# Reading the interface between a minibinder and a Rieske domain

The starting design is a helical minibinder of 93 residues. Its target is a Rieske domain-containing protein from Bacteria candidate phyla.

Target: MWYTITRSDHLPLNGTLALRHHGWRVLLVRTAEGVFALEDKCPHQEQTMGGGLVEGHTISCPWHSVTVDLRTGVILKDMGFLGMPPMRVFQVREENGAILVDLPEGPPPPPPPLADD

Starting design: SEYGYHGNLAGHAFHAARHRMTGREHRRLMRFLRAWIRAFLHDDPAEMERLFRRERHFLLRLYRRLEPVIRARSGIPREELRALRAFLEELAR

A model of the two together, with the target as the first chain:
């Protein structure tokens, strides 16, 4: 379903916005090519990528040195620690000064049971 | 060269202890890591070294304070953590 997530003016060029909507963690990223939306769960321990370095079509997590293609969610660079599955990409569009994201109906799947504290 | 390896390792190590940082420590560390990842992506080892040398005393003090949590929670092998500590200690001499 398409949901209005935020106002367009809350997301500056090369900026990120990390938020929750109906239990889904959504990362919004604005680039010169447009706005992208991903599930905001870095494959390393599901850390937010909010505040990551945006360059071109990529965002990089400074904690894990992971670089992700915003168009596909594919992991472009991970410093060779482990092969990582792609991050989930959501469809996104801008209309009437708002950013809309197509999110699954119902809650997201529960997180993996293993957490290292 | 070794500033690439240790920059990545430091990021993972400090992430494991991120909730034990003060707001000022977290902001300063994030400024360093963002600059480092930019230098790394642009294949600029001289800039990576410059960043490490500028922050050397801060990074060593933070690592020493957080080391018990890093060892307990990072999942990083002990020998690699020892190498990271030795690298920071040598850098801060």
């Amino acid at each position: 379903m398409w949901y209005t997530i935020t106002r367009s003016d809350h997301l500056p060029l090369n900026g990120t916005l990390a938020l929750r909507h109906h239990g889904w963690r959504v990362l919004l990223v604005r680039t010169a090519e447009g706005v992208f939306a991903l599930e905001d769960k870095c494959p390393h321990q599901e850390q937010t990528m909010g505040g990551g370095l945006v360059e071109g079509h990529t965002i990089s997590c400074p904690w894990h040195s992971v670089t992700v293609d915003l168009r596909t969610g594919v992991i472009l660079k991970d410093m060779g620690f482990l092969g990582m599955p792609p991050m989930r990409v959501f469809q996104v569009r801008e209309e009437n000064g708002a950013i809309l994201v197509d999110l699954p109906e119902g809650p997201p799947p529960p997180p993996p049971p293993l957490a290292d504290d | 060269s070794e500033y690439g390896y240790h920059g990545n390792l430091a990021g993972h190590a400090f992430h494991a202890a991120r909730h034990r940082m003060t707001g000022r420590e977290h902001r300063r560390l994030m400024r360093f890591l963002r600059a480092w990842i930019r230098a790394f992506l642009h294949d600029d080892p001289a800039e990576m070294e410059r960043l490490f040398r500028r922050e050397r005393h801060f990074l060593l003090r933070l690592y020493r304070r957080l080391e018990p949590v890093i060892r307990a929670r990072s999942g990083i092998p002990r020998e690699e953590l020892r190498a990271l500590r030795a690298f920071l200690e040598e850098l801060a001499r």

The binder's first helix lies along target Q47, W63, H64, S65 and M79. Its second helix also meets target W63, then runs past P62 toward the strand residues L53 and E55. None of these binders has been made or tested, so every structure and outcome is a prediction.

Each mutant is compared with the running best, initially the starting design. Replacements are always in the binder.

## 1. R38→M

Problem: R38, in helix 2, rests against target L53 and forms a salt bridge with target E55. Rate R38→M as positive, negative or null for affinity.

Solution: Strongly negative, by prediction, with no reliable pose. Methionine keeps a long nonpolar chain but has no charge, so the lost salt bridge is the likely cause.

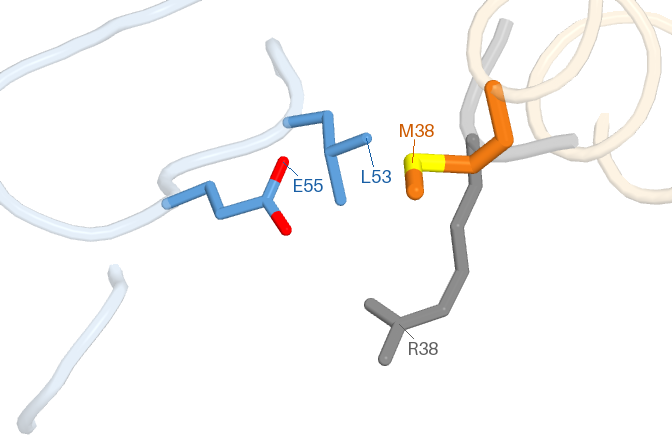
R38→M beside target L53 and E55, with the old side chain gray, the new one orange and target residues blue. Each close-up shows one of several predicted models, with close polar atoms joined by dashes; some don't hold up in repeat predictions, and the text doesn't count them.

## 2. L41→W

Problem: L41, in helix 2, only grazes target L53, E55, S60, T67 and K77. Predict the effect of L41→W on complex formation.

Solution: Complex formation is predicted to be disfavoured, and the placement becomes uncertain. A bulky indole may not fit among these mostly polar neighbours.

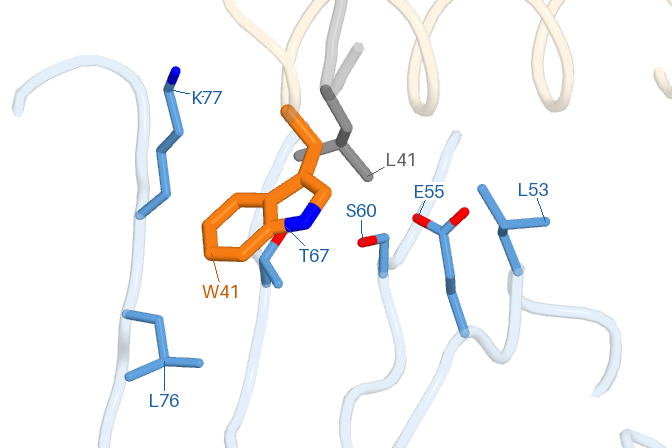
L41→W among target L53, E55, S60, T67 and K77.

## 3. I37→D

Problem: I37, in helix 2, nestles against target L53, P62 and S65. Should I37→D be avoided?

Solution: Yes, predicted binding drops sharply and no dependable pose emerges. Burying a carboxylate against leucine and proline probably costs both hydration and hydrophobic contact.

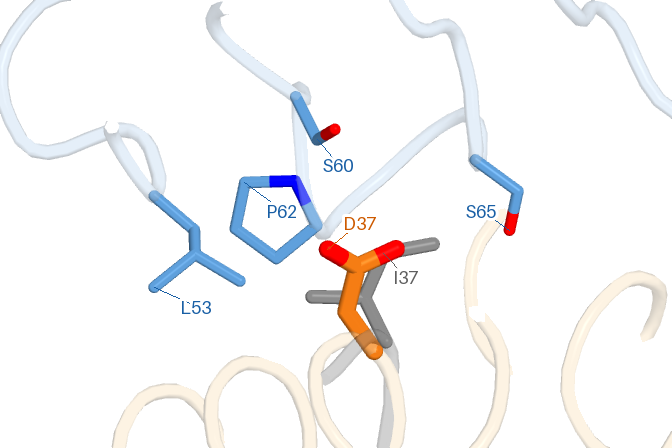
I37→D overlaid on the earlier design's pose, with target L53, S60, P62 and S65.

## 4. R34→Q

Problem: R34, in helix 2, hydrogen-bonds to the backbone of target G51 and G52 and leans on target P62. Rate R34→Q for affinity.

Solution: Null, by prediction. Glutamine keeps the bond to target G51 and the contact with P62, suggesting that the charge is dispensable. R34 stays.

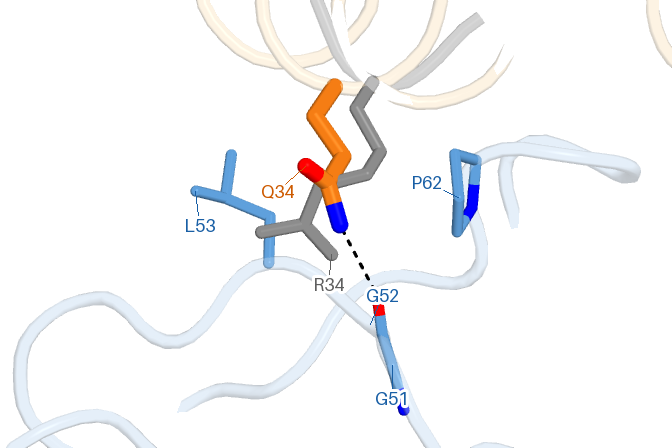
R34→Q near target G51, G52, L53 and P62.

## 5. R73→Q

Problem: R73, in helix 3, makes no lasting target contact. Predict the effect of R73→Q on complex formation.

Solution: It is predicted to be essentially unaffected. Glutamine merely brushes target D117, at the end of the chain, presumably too peripheral to matter.

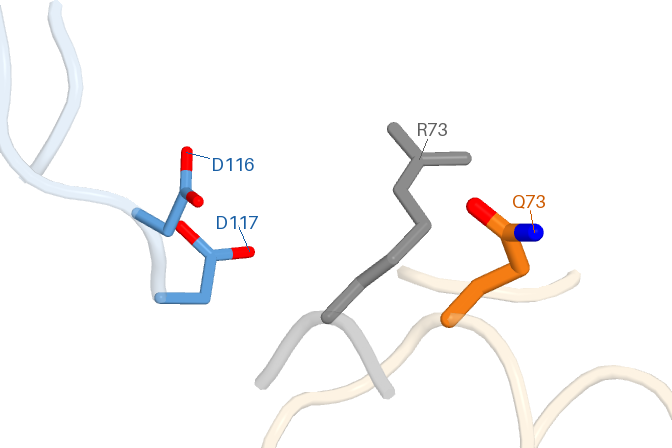
R73→Q with target D116 and D117.

## 6. F40→Y

Problem: F40, in helix 2, lies against target M79. Should F40→Y be avoided?

Solution: Yes, binding is predicted to fall, and the pose is unresolved. The added hydroxyl may sit poorly in a spot flanked by methionine.

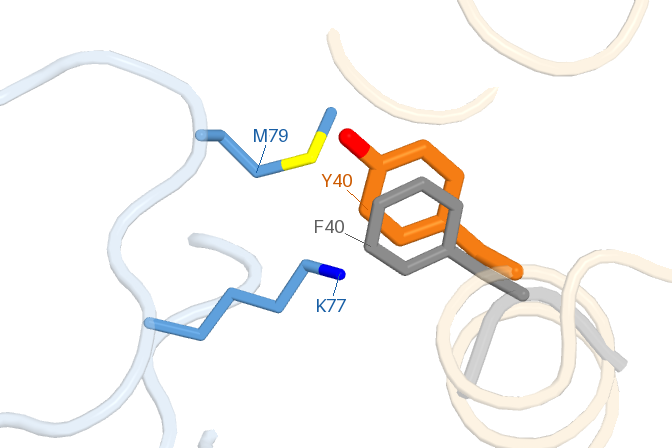
F40→Y beside target K77 and M79.

## 7. N8→P

Problem: N8, in helix 1, hydrogen-bonds to target S65 and touches both it and target M79. Rate N8→P for affinity.

Solution: Most likely null, the modelling says. Proline loses the hydrogen bond but keeps both packing contacts. Lying near the start of the chain may limit its usual damage to a helix.

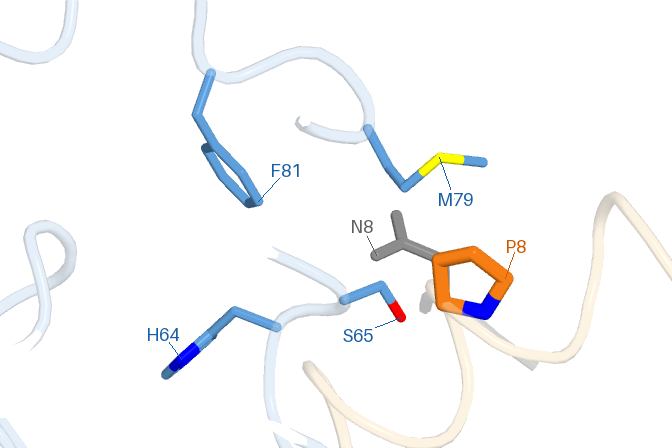
N8→P with target H64, S65, M79 and F81.

## 8. M21→L

Problem: M21, in a loop, just reaches target W63. Predict the effect of M21→L on complex formation.

Solution: Little change is expected. Leucine makes the same glancing contact, so this looks like an even hydrophobic swap at the rim.

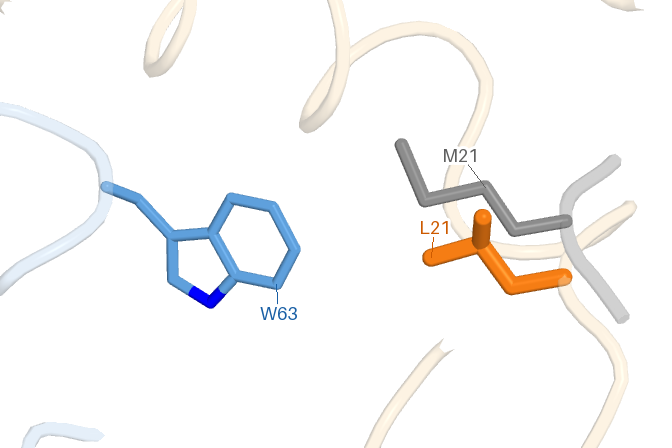
M21→L next to target W63.

## 9. H12→V

Problem: H12, in helix 1, shares a backbone-to-backbone hydrogen bond with target W63 and presses on target H64 and F81. Should H12→V be avoided?

Solution: Yes, predicted binding drops, with no convincing placement. Short, β-branched valine may fail to reach target H64 or may disturb the backbone bond.

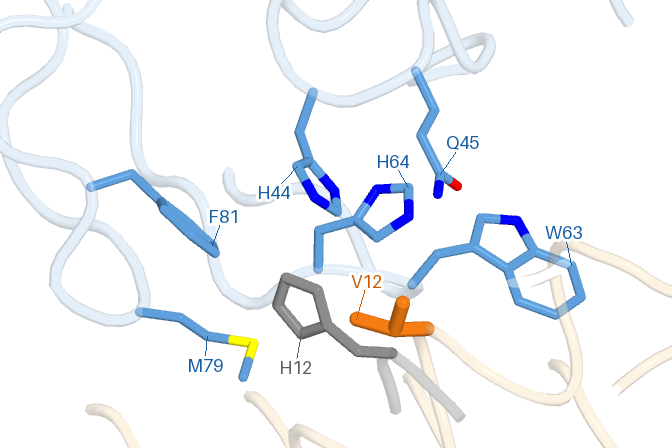
H12→V near target H44, W63, H64, M79 and F81.

## 10. R18→N

Problem: R18, in helix 1, lies against target W63. Rate R18→N for affinity.

Solution: Null, as computed. Asparagine still touches target W63, though binder I37 loses contact with target P62. Neither length nor charge seems necessary here.

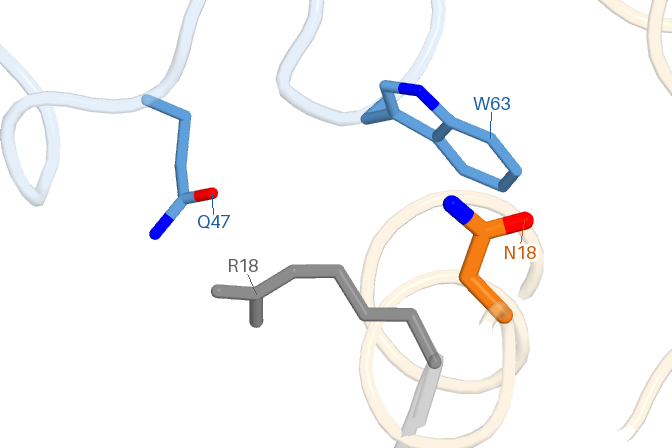
R18→N with target Q47 and W63.

## 11. R34→A

Problem: R34 again bonds to the backbone of target G51 and G52 while covering target P62. Predict the effect of R34→A on complex formation.

Solution: It is predicted to be disfavoured, and the pose is doubtful. Unlike glutamine, alanine is probably too short to cover the proline.

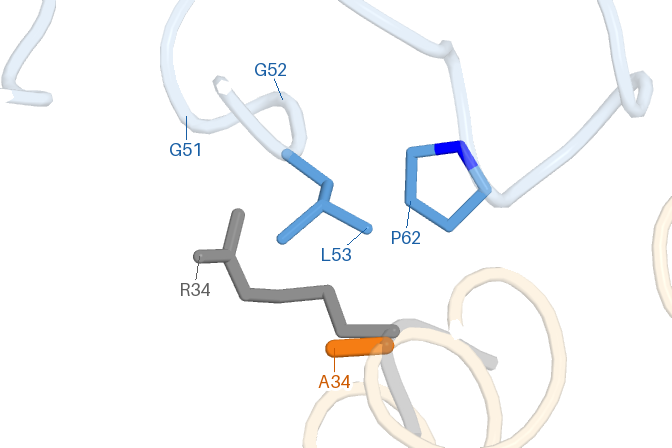
R34→A facing target G51, G52, L53 and P62.

## 12. F40→L

Problem: F40 still rests on target M79. Should F40→L be avoided?

Solution: Yes, the prediction is weaker binding with no settled pose. Hydrophobicity alone seems insufficient, and a broad, flat ring may be needed.

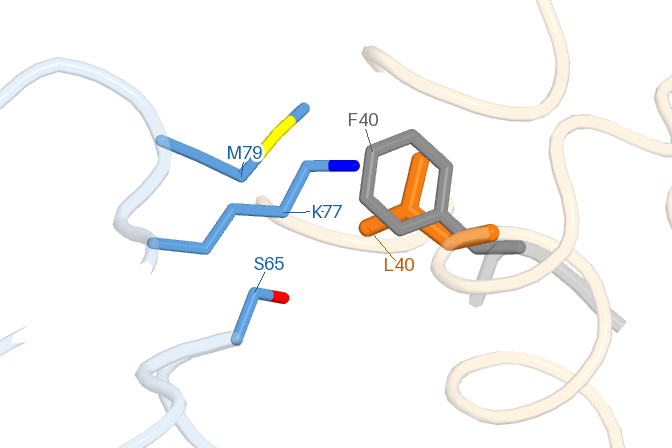
F40→L beside target S65, K77 and M79.

## 13. R34→F

Problem: R34 retains its bonds to target G51 and G52 and its contact with target P62. Rate R34→F for affinity.

Solution: Positive, by prediction, and this mutant becomes the running best. The hydrogen bonds vanish, but the ring lies on target G52 and P62. Elsewhere, binder D43 gains a salt bridge with target K77. Glycine and proline offer a good bed for an aromatic face, so the three replacements here suggest that coverage matters more than hydrogen bonding.

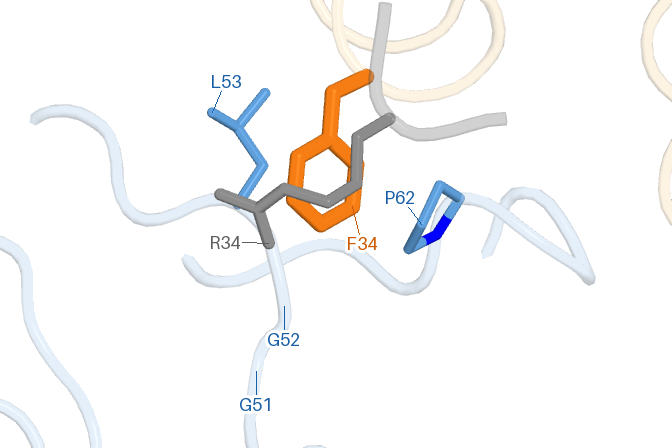
R34→F with target G51, G52, L53 and P62.

## 14. L33→V

Problem: In the running best, L33 of helix 2 sits against target W63. Predict the effect of L33→V on complex formation.

Solution: It is predicted to be strongly disfavoured, with no trustworthy pose. Valine is shorter and less suited to helices, and probably leaves a gap beside the indole.

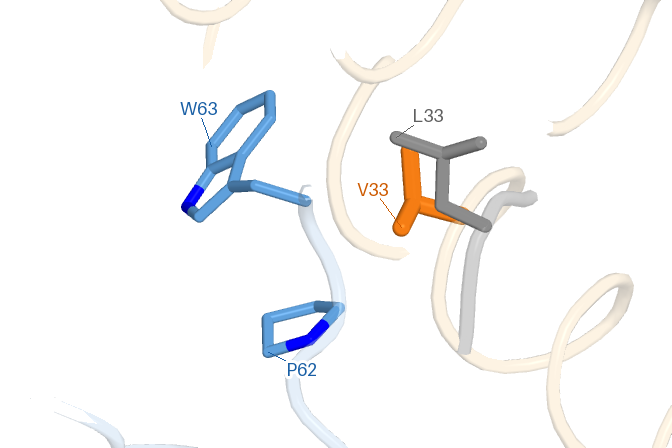
L33→V next to target P62 and W63.

## 15. L41→N

Problem: L41 now leans on target T67. Should L41→N be avoided?

Solution: No, it is predicted to boost binding, and it joins F34 in the running best. Asparagine keeps that contact and hydrogen-bonds to target S60 and T67. A compact amide appears to suit these hydroxyls better than leucine or tryptophan does.

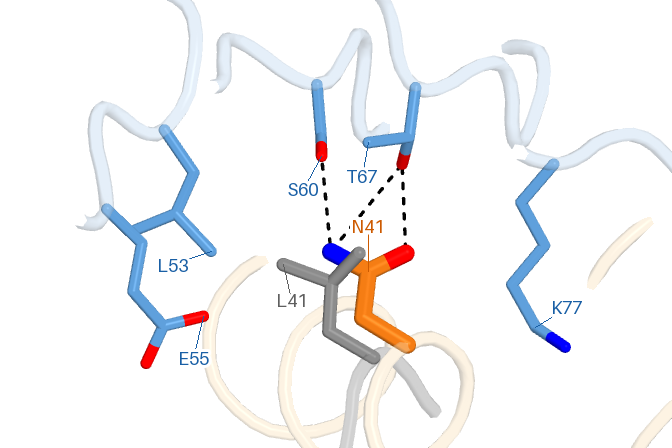
L41→N among target L53, E55, S60, T67 and K77.

## 16. R18→T/F40→W

Problem: R18 touches target W63, while F40 now meets target S65, K77 and M79. Rate R18→T/F40→W for affinity.

Solution: The pair is predicted to be positive, and both replacements enter the running best. T18 still touches target W63. W40 keeps the old contacts, adds target D78 and makes a backbone hydrogen bond with target K77. Binder H15 also gains a hydrogen bond to target H64. The broader ring is a plausible contributor, but neither replacement is tested alone, so the credit cannot be assigned.

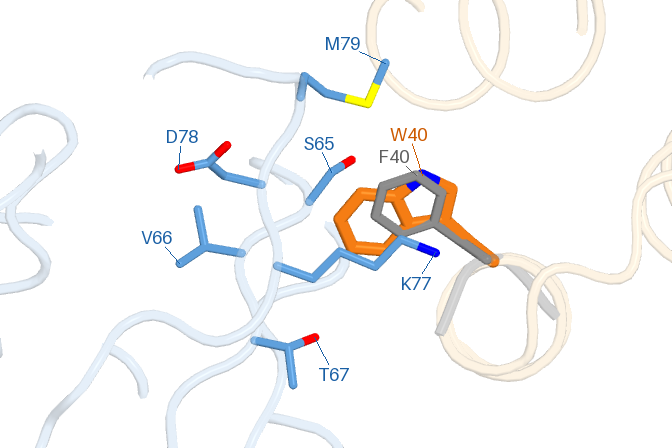
F40→W with target S65, V66, T67, K77, D78 and M79.

## 17. H12→K

Problem: H12 keeps its backbone bond with target W63, and now both touches and hydrogen-bonds to target H64. Predict the effect of H12→K on complex formation.

Solution: It is predicted to be about unchanged, so H12 stays. Lysine preserves the backbone bond and the packing, perhaps through the reach that valine lacks. Binder positions 12 and 15 lose their hydrogen bonds to target H64, while binder N8 gains one to that residue's backbone.

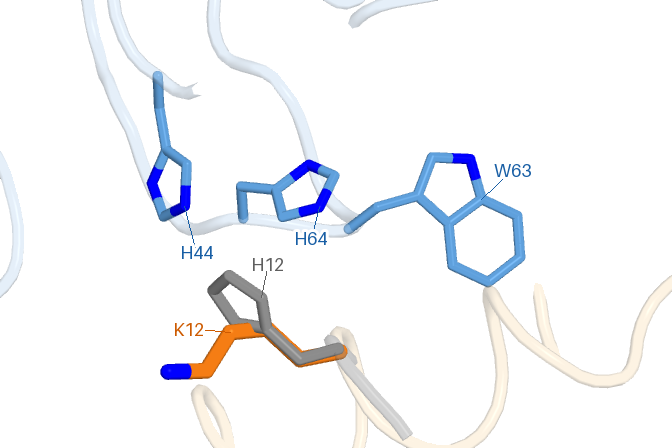
H12→K near target H44, W63 and H64.

## What this target wants

The best design overall is mutant 16, carrying R18→T/R34→F/F40→W/L41→N. It is predicted to bind far better than the start, with a confidently modelled interface.

Final design: SEYGYHGNLAGHAFHAATHRMTGREHRRLMRFLFAWIRAWNHDDPAEMERLFRRERHFLLRLYRRLEPVIRARSGIPREELRALRAFLEELAR

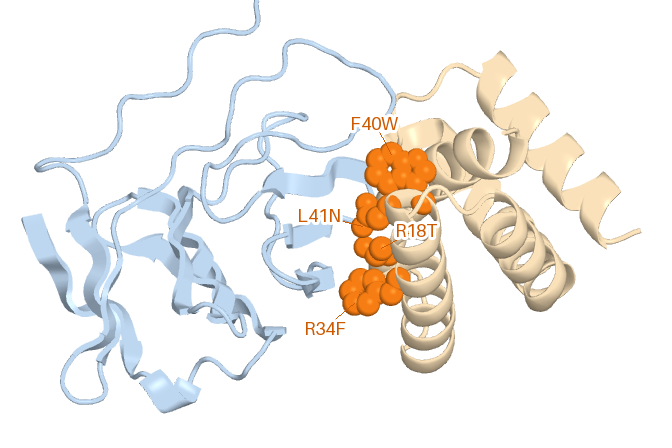
The final complex, with the target pale blue, the binder pale orange and the side chains that differ from the start as orange spheres.

The predictions favour an interface carried largely by helix 2. They favour leucine at binder position 33 against target W63, hydrophobic I37 against target L53 and P62, and positively charged R38 opposite target E55. Binder position 34 does best with an aromatic ring over target G52 and P62, and position 41 with a small amide bonding to target S60 and T67. Position 40 seems to need phenylalanine or tryptophan beside target M79, though tryptophan is tested only alongside T18.

In helix 1, binder position 12 appears to need enough reach to meet target H64 while keeping its backbone bond to target W63. Binder positions 8, 18, 21 and 73 tolerate the replacements tried.

The predictions argue against shortening binder residues 12 or 33 to valine or 34 to alanine. They also disfavour a negative charge at 37, loss of the charge at 38, tyrosine or leucine at 40, and a bulky ring at 41.